# Side-chain substitutions in a minibinder against a bacterial Rrf2 regulator

The site on this bacterial Rrf2 family transcriptional regulator mixes methionines, leucines and aromatic rings with lysines, arginines and glutamates, spread over helices and loops. A binder has to cover the nonpolar surface while leaving each nearby charge with a partner or access to water. The starting design was an 82-residue minibinder with three helices.

Target sequence: MKKSYIWPKLTRETAKMLSQTAMYAIKAMGFIANYGDGKPVLSRTISAEMNIPQNFLSKIMNRLVQAGYLKSIRGTNGGFMLEHDPNQVSMREIAGLFMNLDELKRCFLGLTRCDGSCSLHKEWAPIMERFEKLLENTSIKKVKINRSTSVKNLEV

Starting binder sequence: GLSLIDLIQRIDDAFAEFLRRYRRRNGNRDFDEDFFDEFDDFFNRVRRQLRGEFDDDDDDDADEFFDLAFRIYIRLFSRLLS

Predicted starting complex, target first:
């Protein structure tokens, strides 16, 4: 019996738990929360410290300002600041601005055409609910930079 | 130590590399039980390596995350094995 050939649709982007953009957004928020000392932080500082390409970061920061999580400060000592207490801002809220977590619960791998069995969807939804709860229970304050940059390559 | 977001990123990146290497060796052929065996070996290697680096005050969250990540990635391929 021939199986549905799904392999070409499993790319690096579709096989990740968090989108690259959501990951960058969480890291940017965590950097400001932990290393901004209540002062505005320059976008280029975040880009350098978190290794986020500047073009991605610019769009992310604008979206975070639009959503009310950051404010932009103009002038010589300007940059970006948090609007809220970082202990009250979850990873889930930030990720949700850049990916559709509700769609992932409904559709395996977020495929545009979902033809999986009911048993597969039944097992998927509880797993994604646990993942969302993990993100909800983790504030951006807990997102820290690892200042040790010597990270060994994982054996894959 | 690694934070939760670093764990997520490291595992996602490692899995992307695992898929790239597997596809290079095997092309776009259909799945088989050898893929699942290789995935299991891959995940256990990554977990062992990351446990040596993880000493954050979120140890309980990290353990939950490793179990959750395994379940997520297994489900990504369960359709290929049925």
């Amino acid at each position: 019996m021939k199986k549905s050939y799904i392999w070409p649709k499993l790319t690096r982007e579709t096989a990740k738990m968090l989108s690259q953009t959501a990951m960058y957004a969480i890291k940017a928020m965590g950097f400001i929360a932990n290393y901004g000392d209540g002062k505005p932080v320059l976008s280029r500082t975040i880009s350098a410290e978190m290794n986020i390409p500047q073009n991605f970061l610019s769009k992310i920061m604008n979206r975070l300002v639009q959503a009310g999580y950051l404010k932009s400060i103009r002038g010589t000592n300007g940059g970006f600041m948090l609007e809220h207490d970082p202990n009250q801002v979850s990873m889930r809220e930030i990720a949700g601005l850049f990916m559709n977590l509700d769609e992932l619960k409904r559709c395996f791998l977020g495929l545009t055409r979902c033809d999986g069995s009911c048993s597969l969807h039944k097992e998927w939804a509880p797993i994604m609910e646990r993942f969302e709860k993990l993100l909800e229970n983790t504030s951006i304050k807990k997102v820290k930079i690892n200042r040790s940059t010597s990270v060994k390559n994982l054996e894959v | 130590g690694l934070s939760l977001i670093d764990l997520i990123q490291r595992i996602d990146d490692a899995f992307a590399e695992f898929l790239r290497r597997y596809r290079r060796r095997n092309g776009n052929r259909d799945f088989d039980e050898d893929f699942f065996d290789e995935f299991d070996d891959f995940f256990n290697r990554v977990r062992r390596q990351l446990r040596g680096e993880f000493d954050d005050d979120d140890d309980d969250d990290a353990d939950e995350f490793f179990d959750l990540a395994f379940r997520i990635y297994i489900r990504l391929f369960s359709r290929l094995l049925s």

All structures and binding effects described here were computed, not measured. Each mutant was made from, and compared with, the best design so far.

## 1. I8->T + F65->R

Binder I8, in helix 1, lay against target M17, L18 and M23, while binder F65, in helix 3, touched target M17 and L134. The pair was computed to be strongly unfavorable, and no reliable binding geometry emerged. Placing a hydroxyl and a charge against this nonpolar surface was probably costly.

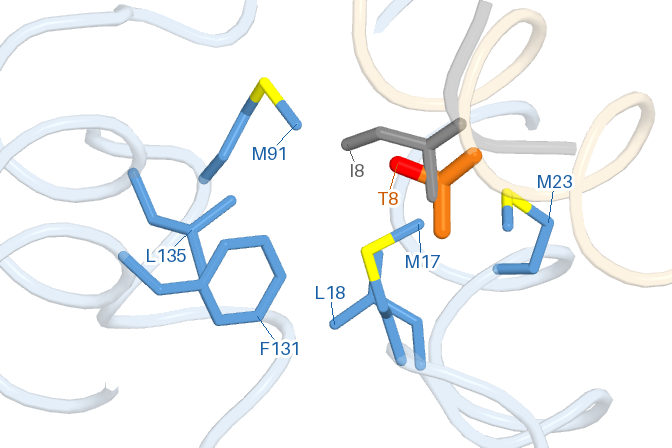
I8->T overlaid on the earlier pose, with the old side chain gray, the new one orange and target residues, including M17, L18 and M23, blue. Only one of the repeated predictions is pictured each time, with dashes for its possible hydrogen bonds; only those that persist from model to model count as bonds in the text.

## 2. A16->W + R23->H

In binder helix 1, A16 touched target R12, and binder R23 rested on target W7. The modelled interaction became stronger, and both substitutions were carried forward. The tryptophan spread across target L10, T11 and R12, while the histidine stayed on target W7. Broader coverage of the loop by the indole is a plausible cause, although neither change was tested alone.

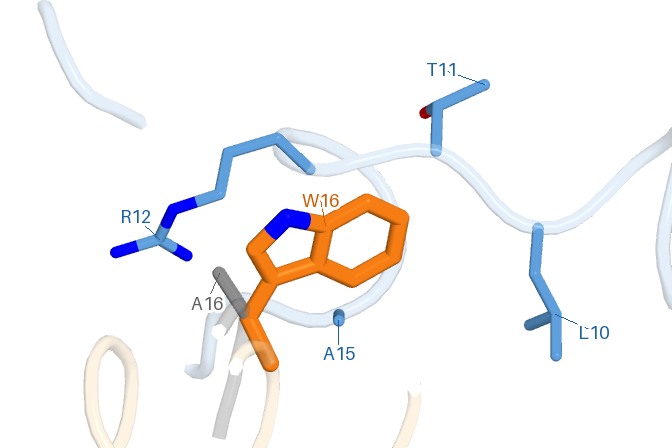
A16->W beside target L10, T11, R12 and A15.

## 3. D30->Y + Q49->V

Binder loop residue D30 hydrogen-bonded to the backbone of target S4. Binder Q49, in helix 2, touched target L154 and E155 and bonded to the latter's backbone. This mutant was expected to reduce affinity sharply and could not be placed with confidence. Valine has no side-chain hydrogen-bonding group and tyrosine is much larger than aspartate, so both polar links may have failed.

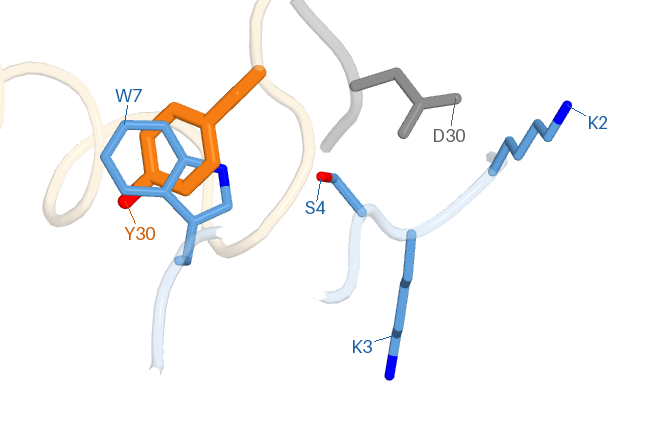
D30->Y superimposed on the earlier pose, near target K3, S4 and W7.

## 4. D6->E + F42->Y

Binder D6 (helix 1) grazed target K27 and K144, and binder F42 (helix 2) met target V156. The modelled interaction weakened. The longer glutamate reached target I145 and the backbone of target N146, and the tyrosine kept the old ring's contact. Other contacts were both gained and lost, leaving no clear explanation.

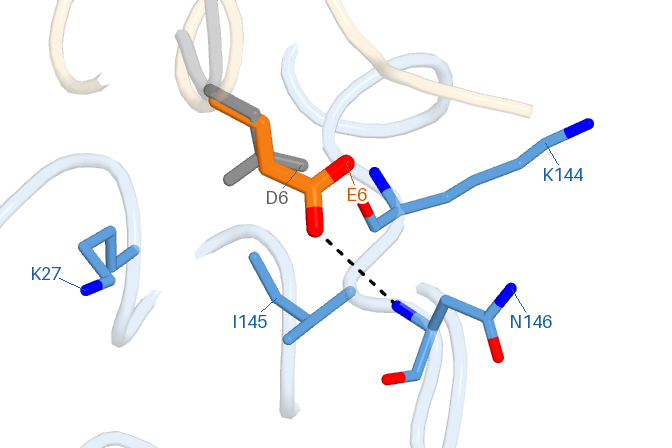
D6->E with target K27, K144, I145 and N146.

## 5. I8->M + R10->G

Binder I8 now sat among target L18, M23 and F131. Binder R10, on the same helix, lay along target V151 and L154 and hydrogen-bonded to the target K152 backbone. The combination was computed to be unfavorable. Methionine retained target L18 and F131 but missed M23, and glycine gave up nearly all of the arginine's contacts. Poorer packing or a more flexible helix could account for this.

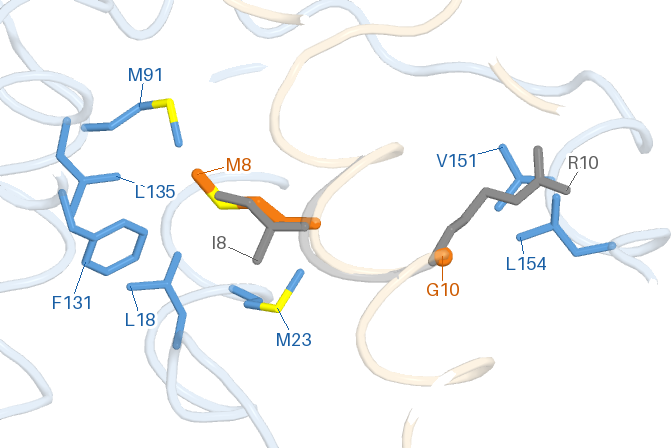
I8->M + R10->G among target L18, M23, F131, V151 and L154.

## 6. Q9->V + E64->A

Binder Q9 (helix 1) touched target M23 and hydrogen-bonded to target K27, while binder E64 (helix 3) formed a salt bridge with target R130. A large loss of affinity was predicted, with no dependable pose. Neither replacement can pair with a basic side chain, which may explain the decline.

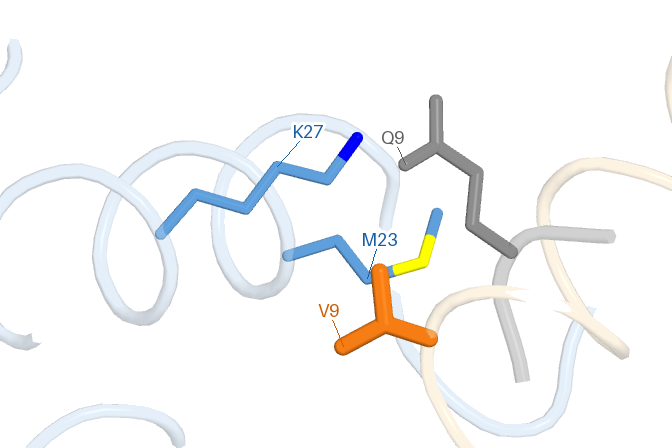
Q9->V next to target M23 and K27.

## 7. E64->M + Y73->R

In helix 3, binder E64 paired with target R130 and binder Y73 leaned on target M17. These substitutions were expected to reduce affinity. The new arginine kept target M17 and bonded to the target A15 backbone, but the methionine only brushed target R130. Losing the salt bridge may have outweighed the added hydrogen bond.

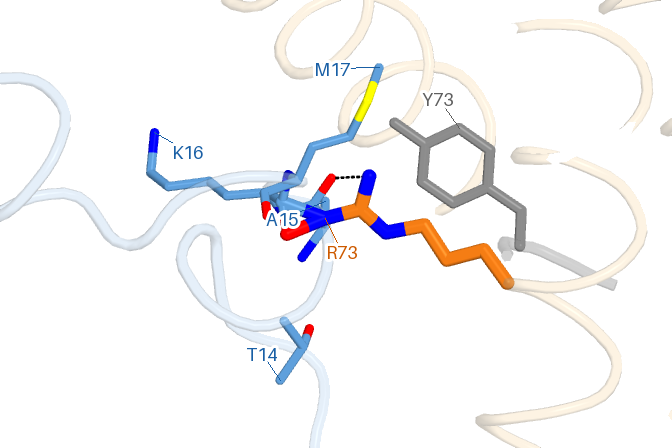
Y73->R near target A15, K16 and M17, with the old binder overlaid on the new pose.

## 8. F65->L + L68->Y

Binder F65 touched target M17, and binder L68, a turn along helix 3, contacted target R130, F131 and L134. The modelled interaction became much weaker. The new leucine met target L134 instead of M17, the tyrosine kept only target R130 and F131, and binder E64 lost its salt bridge. Redistributing bulk probably spoiled the fit against this target helix.

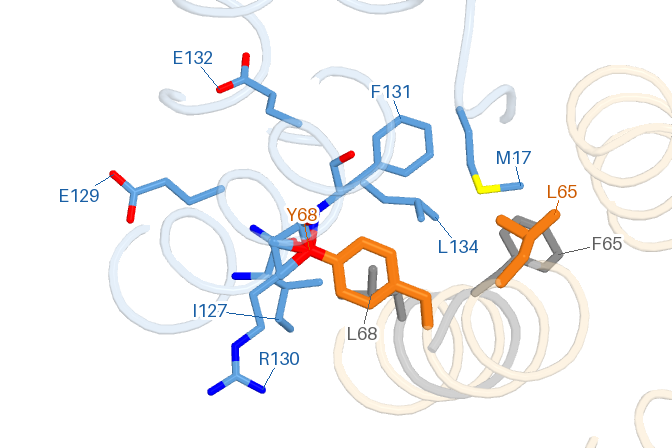
F65->L + L68->Y with target M17, R130, F131 and L134.

## 9. L4->Y + R29->L

Near the start of helix 1, binder L4 nestled against target M91, L134 and T138. Binder loop residue R29 used its backbone to hydrogen-bond with target W7. The mutant was computed to be highly unfavorable, and its placement was uncertain. Leucine could in principle keep a backbone bond, so crowding by the tyrosine is a reasonable but untested explanation.

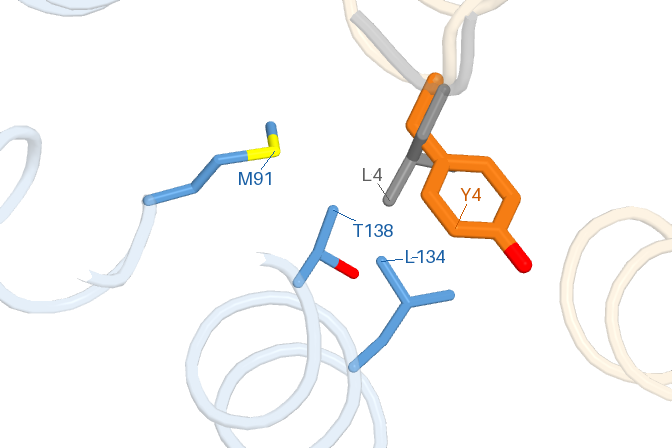
L4->Y beside target M91, L134 and T138.

## 10. I8->E + L80->Y

Binder I8 contacted target L18, M23 and F131, while binder L80, at the end of helix 3, touched target I6 and L111. Predicted affinity fell steeply, and no trustworthy complex resulted. Burying a carboxylate among nonpolar groups likely carried a heavy desolvation cost, though the tyrosine may also have contributed.

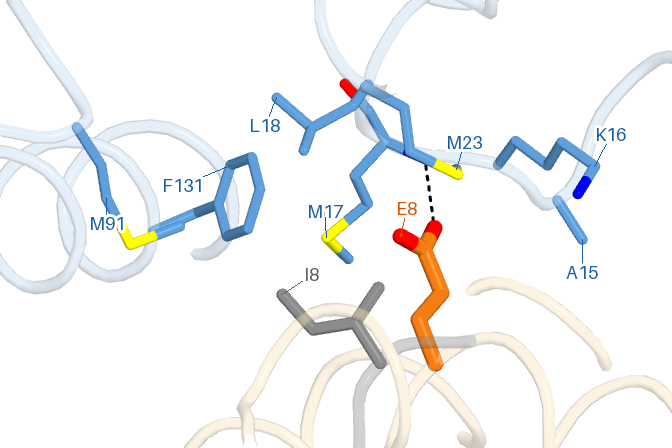
I8->E among target M17, L18, M23 and F131.

## 11. R10->F + R21->I

Both helix 1 arginines hydrogen-bonded to the target backbone, binder R10 at target K152 and binder R21 at target V156. The former also touched target V151 and L154. Replacing them weakened the modelled interaction. The phenylalanine covered target T149, S150, V151 and L154, whereas the isoleucine found no lasting partner. Wider packing apparently did not repay the lost hydrogen bonds.

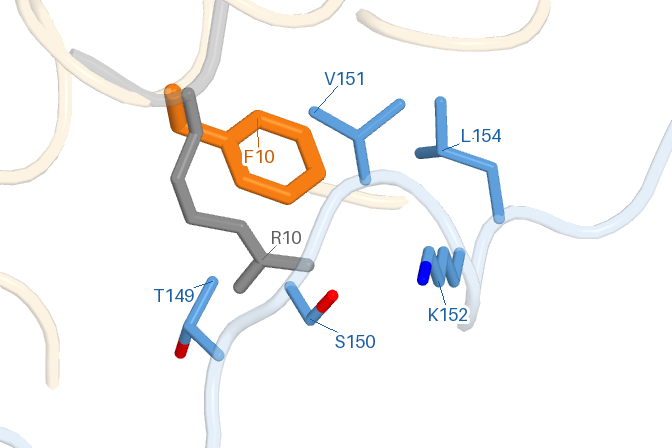
R10->F alongside target T149, S150, V151, K152 and L154.

## 12. I8->V + F18->L

Binder I8 rested on target L18, M23 and F131, and binder F18, further along helix 1, skimmed target V156. The pair was expected to reduce affinity greatly, and the binding mode was left unresolved. Valine may underfill the space that isoleucine occupied, while removing the ring could have disturbed the binder's own packing.

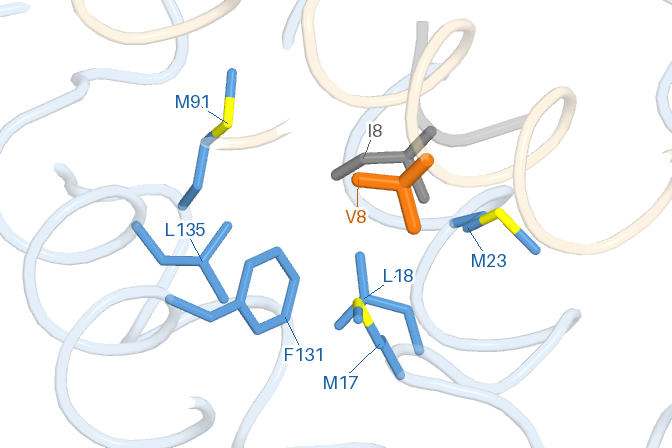
I8->V with target L18, M23, M91 and F131.

## 13. V46->I + L50->Y

In helix 2, binder V46 lightly touched target L154 and E155, and binder L50 lay against target L154. The change was computed to be unfavorable. Isoleucine engaged target L154, but tyrosine made no consistent contact, and binder R10 lost its hold on target K152 and L154. The larger side chains may have displaced the target's C-terminal tail.

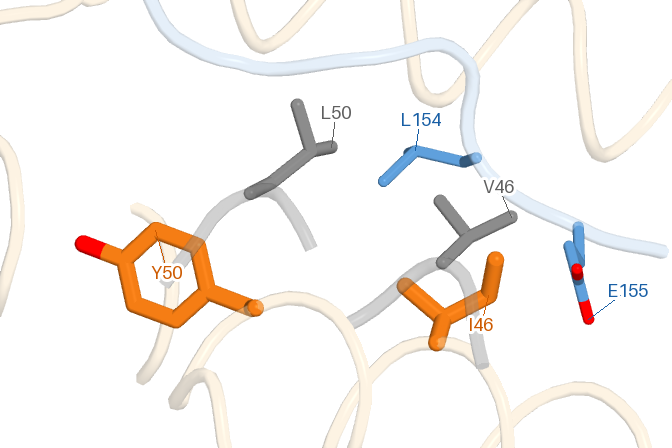
V46->I + L50->Y near target L154 and E155.

## 14. D30->R + R75->P

Binder D30 bonded to the target S4 backbone. Binder R75, in helix 3, formed a salt bridge with target E123 and lay across target W124 and I127. The modelled interaction was far weaker. The new arginine hydrogen-bonded to target S4, and the proline touched target F108 and W124. Proline removed the charge pair and, lacking a backbone NH, probably distorted the helix.

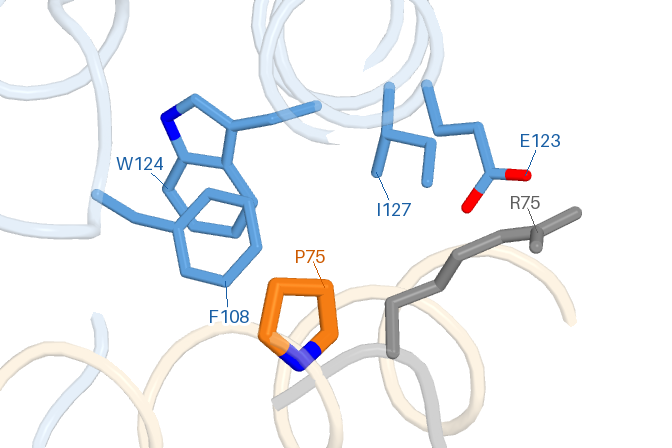
R75->P with target F108, E123, W124 and I127.

## 15. Q9->L + R45->Q

Binder Q9 contacted target M23 and hydrogen-bonded to target K27, while binder R45 (helix 2) made only glancing contact with target E155 and V156. Affinity was expected to drop markedly, and no well-defined pose was found. Together with mutant 6, this suggested that position 9 prefers a polar side chain, although each carried a second substitution.

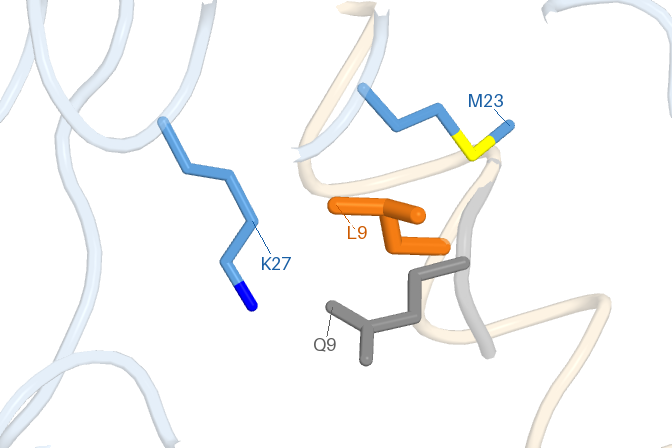
Q9->L beside target M23 and K27.

## 16. I72->F + R79->L

In helix 3, binder I72 touched target F108 and binder R79 touched target L120. The mutant was computed to be strongly favorable, and both substitutions were kept. The phenylalanine contacted target K16, M17, F108 and W124, whereas the leucine only grazed target W7. The binder shifted, and its D12 gained salt bridges with target R12 and K16, while its R10 bonded to the target T149 backbone. Binder L4 and I5 left target M91, and binder Q9 lost its hydrogen bond, which was evidently dispensable in this pose. The ring plausibly filled a space too wide for isoleucine, but its effect cannot be separated from the leucine's.

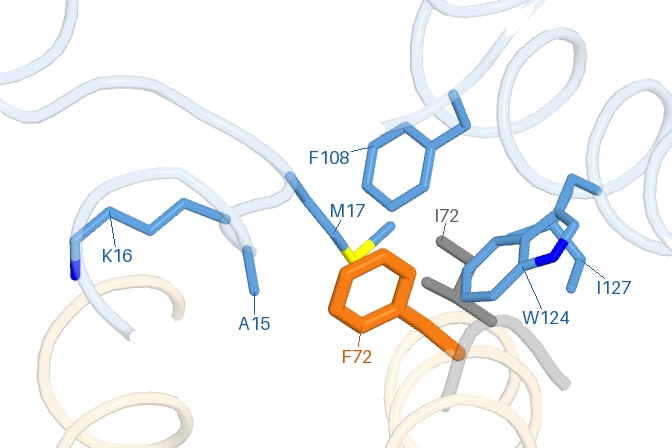
I72->F among target K16, M17, F108 and W124.

## The final design and what the predictions favor

The best design overall was mutant 16, which carried A16->W + R23->H + I72->F + R79->L and was predicted to bind far more strongly than the start, with a confidently modelled interface.

Final binder sequence: GLSLIDLIQRIDDAFWEFLRRYHRRNGNRDFDEDFFDEFDDFFNRVRRQLRGEFDDDDDDDADEFFDLAFRFYIRLFSLLLS

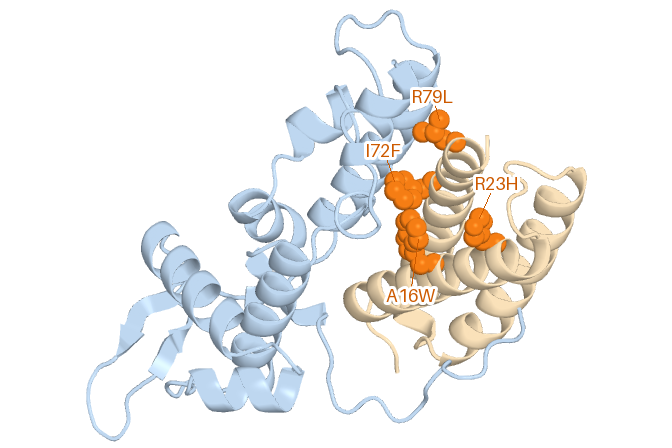
The final complex, with the target pale blue, the binder pale orange and side chains that differ from the start as orange spheres.

The predictions favor a nonpolar center on binder helices 1 and 3, with aliphatic L4, I5, I8 and L68 and aromatic F65 covering target M17, L18, M23, F131 and L134. Isoleucine appears best suited to position 8, where all four mutants lost predicted affinity, the methionine mutant least. Aromatic rings appear welcome at binder position 16, over target R12, and at position 72, between target M17, F108 and W124.

Around that center, the predictions favor complementary polar groups: acidic binder D12 and D13 toward target R12, binder E64 toward target R130, and binder R75 toward target E123. They also favor glutamine at binder position 9 and an arginine at position 10 to bond to the backbone of the target's tail. They disfavor polar or smaller residues at position 8, tyrosine at positions 4, 50 and 68, proline within helix 3, and nonpolar replacements for these polar partners. Because substitutions always came in pairs, each single-position preference remains an inference.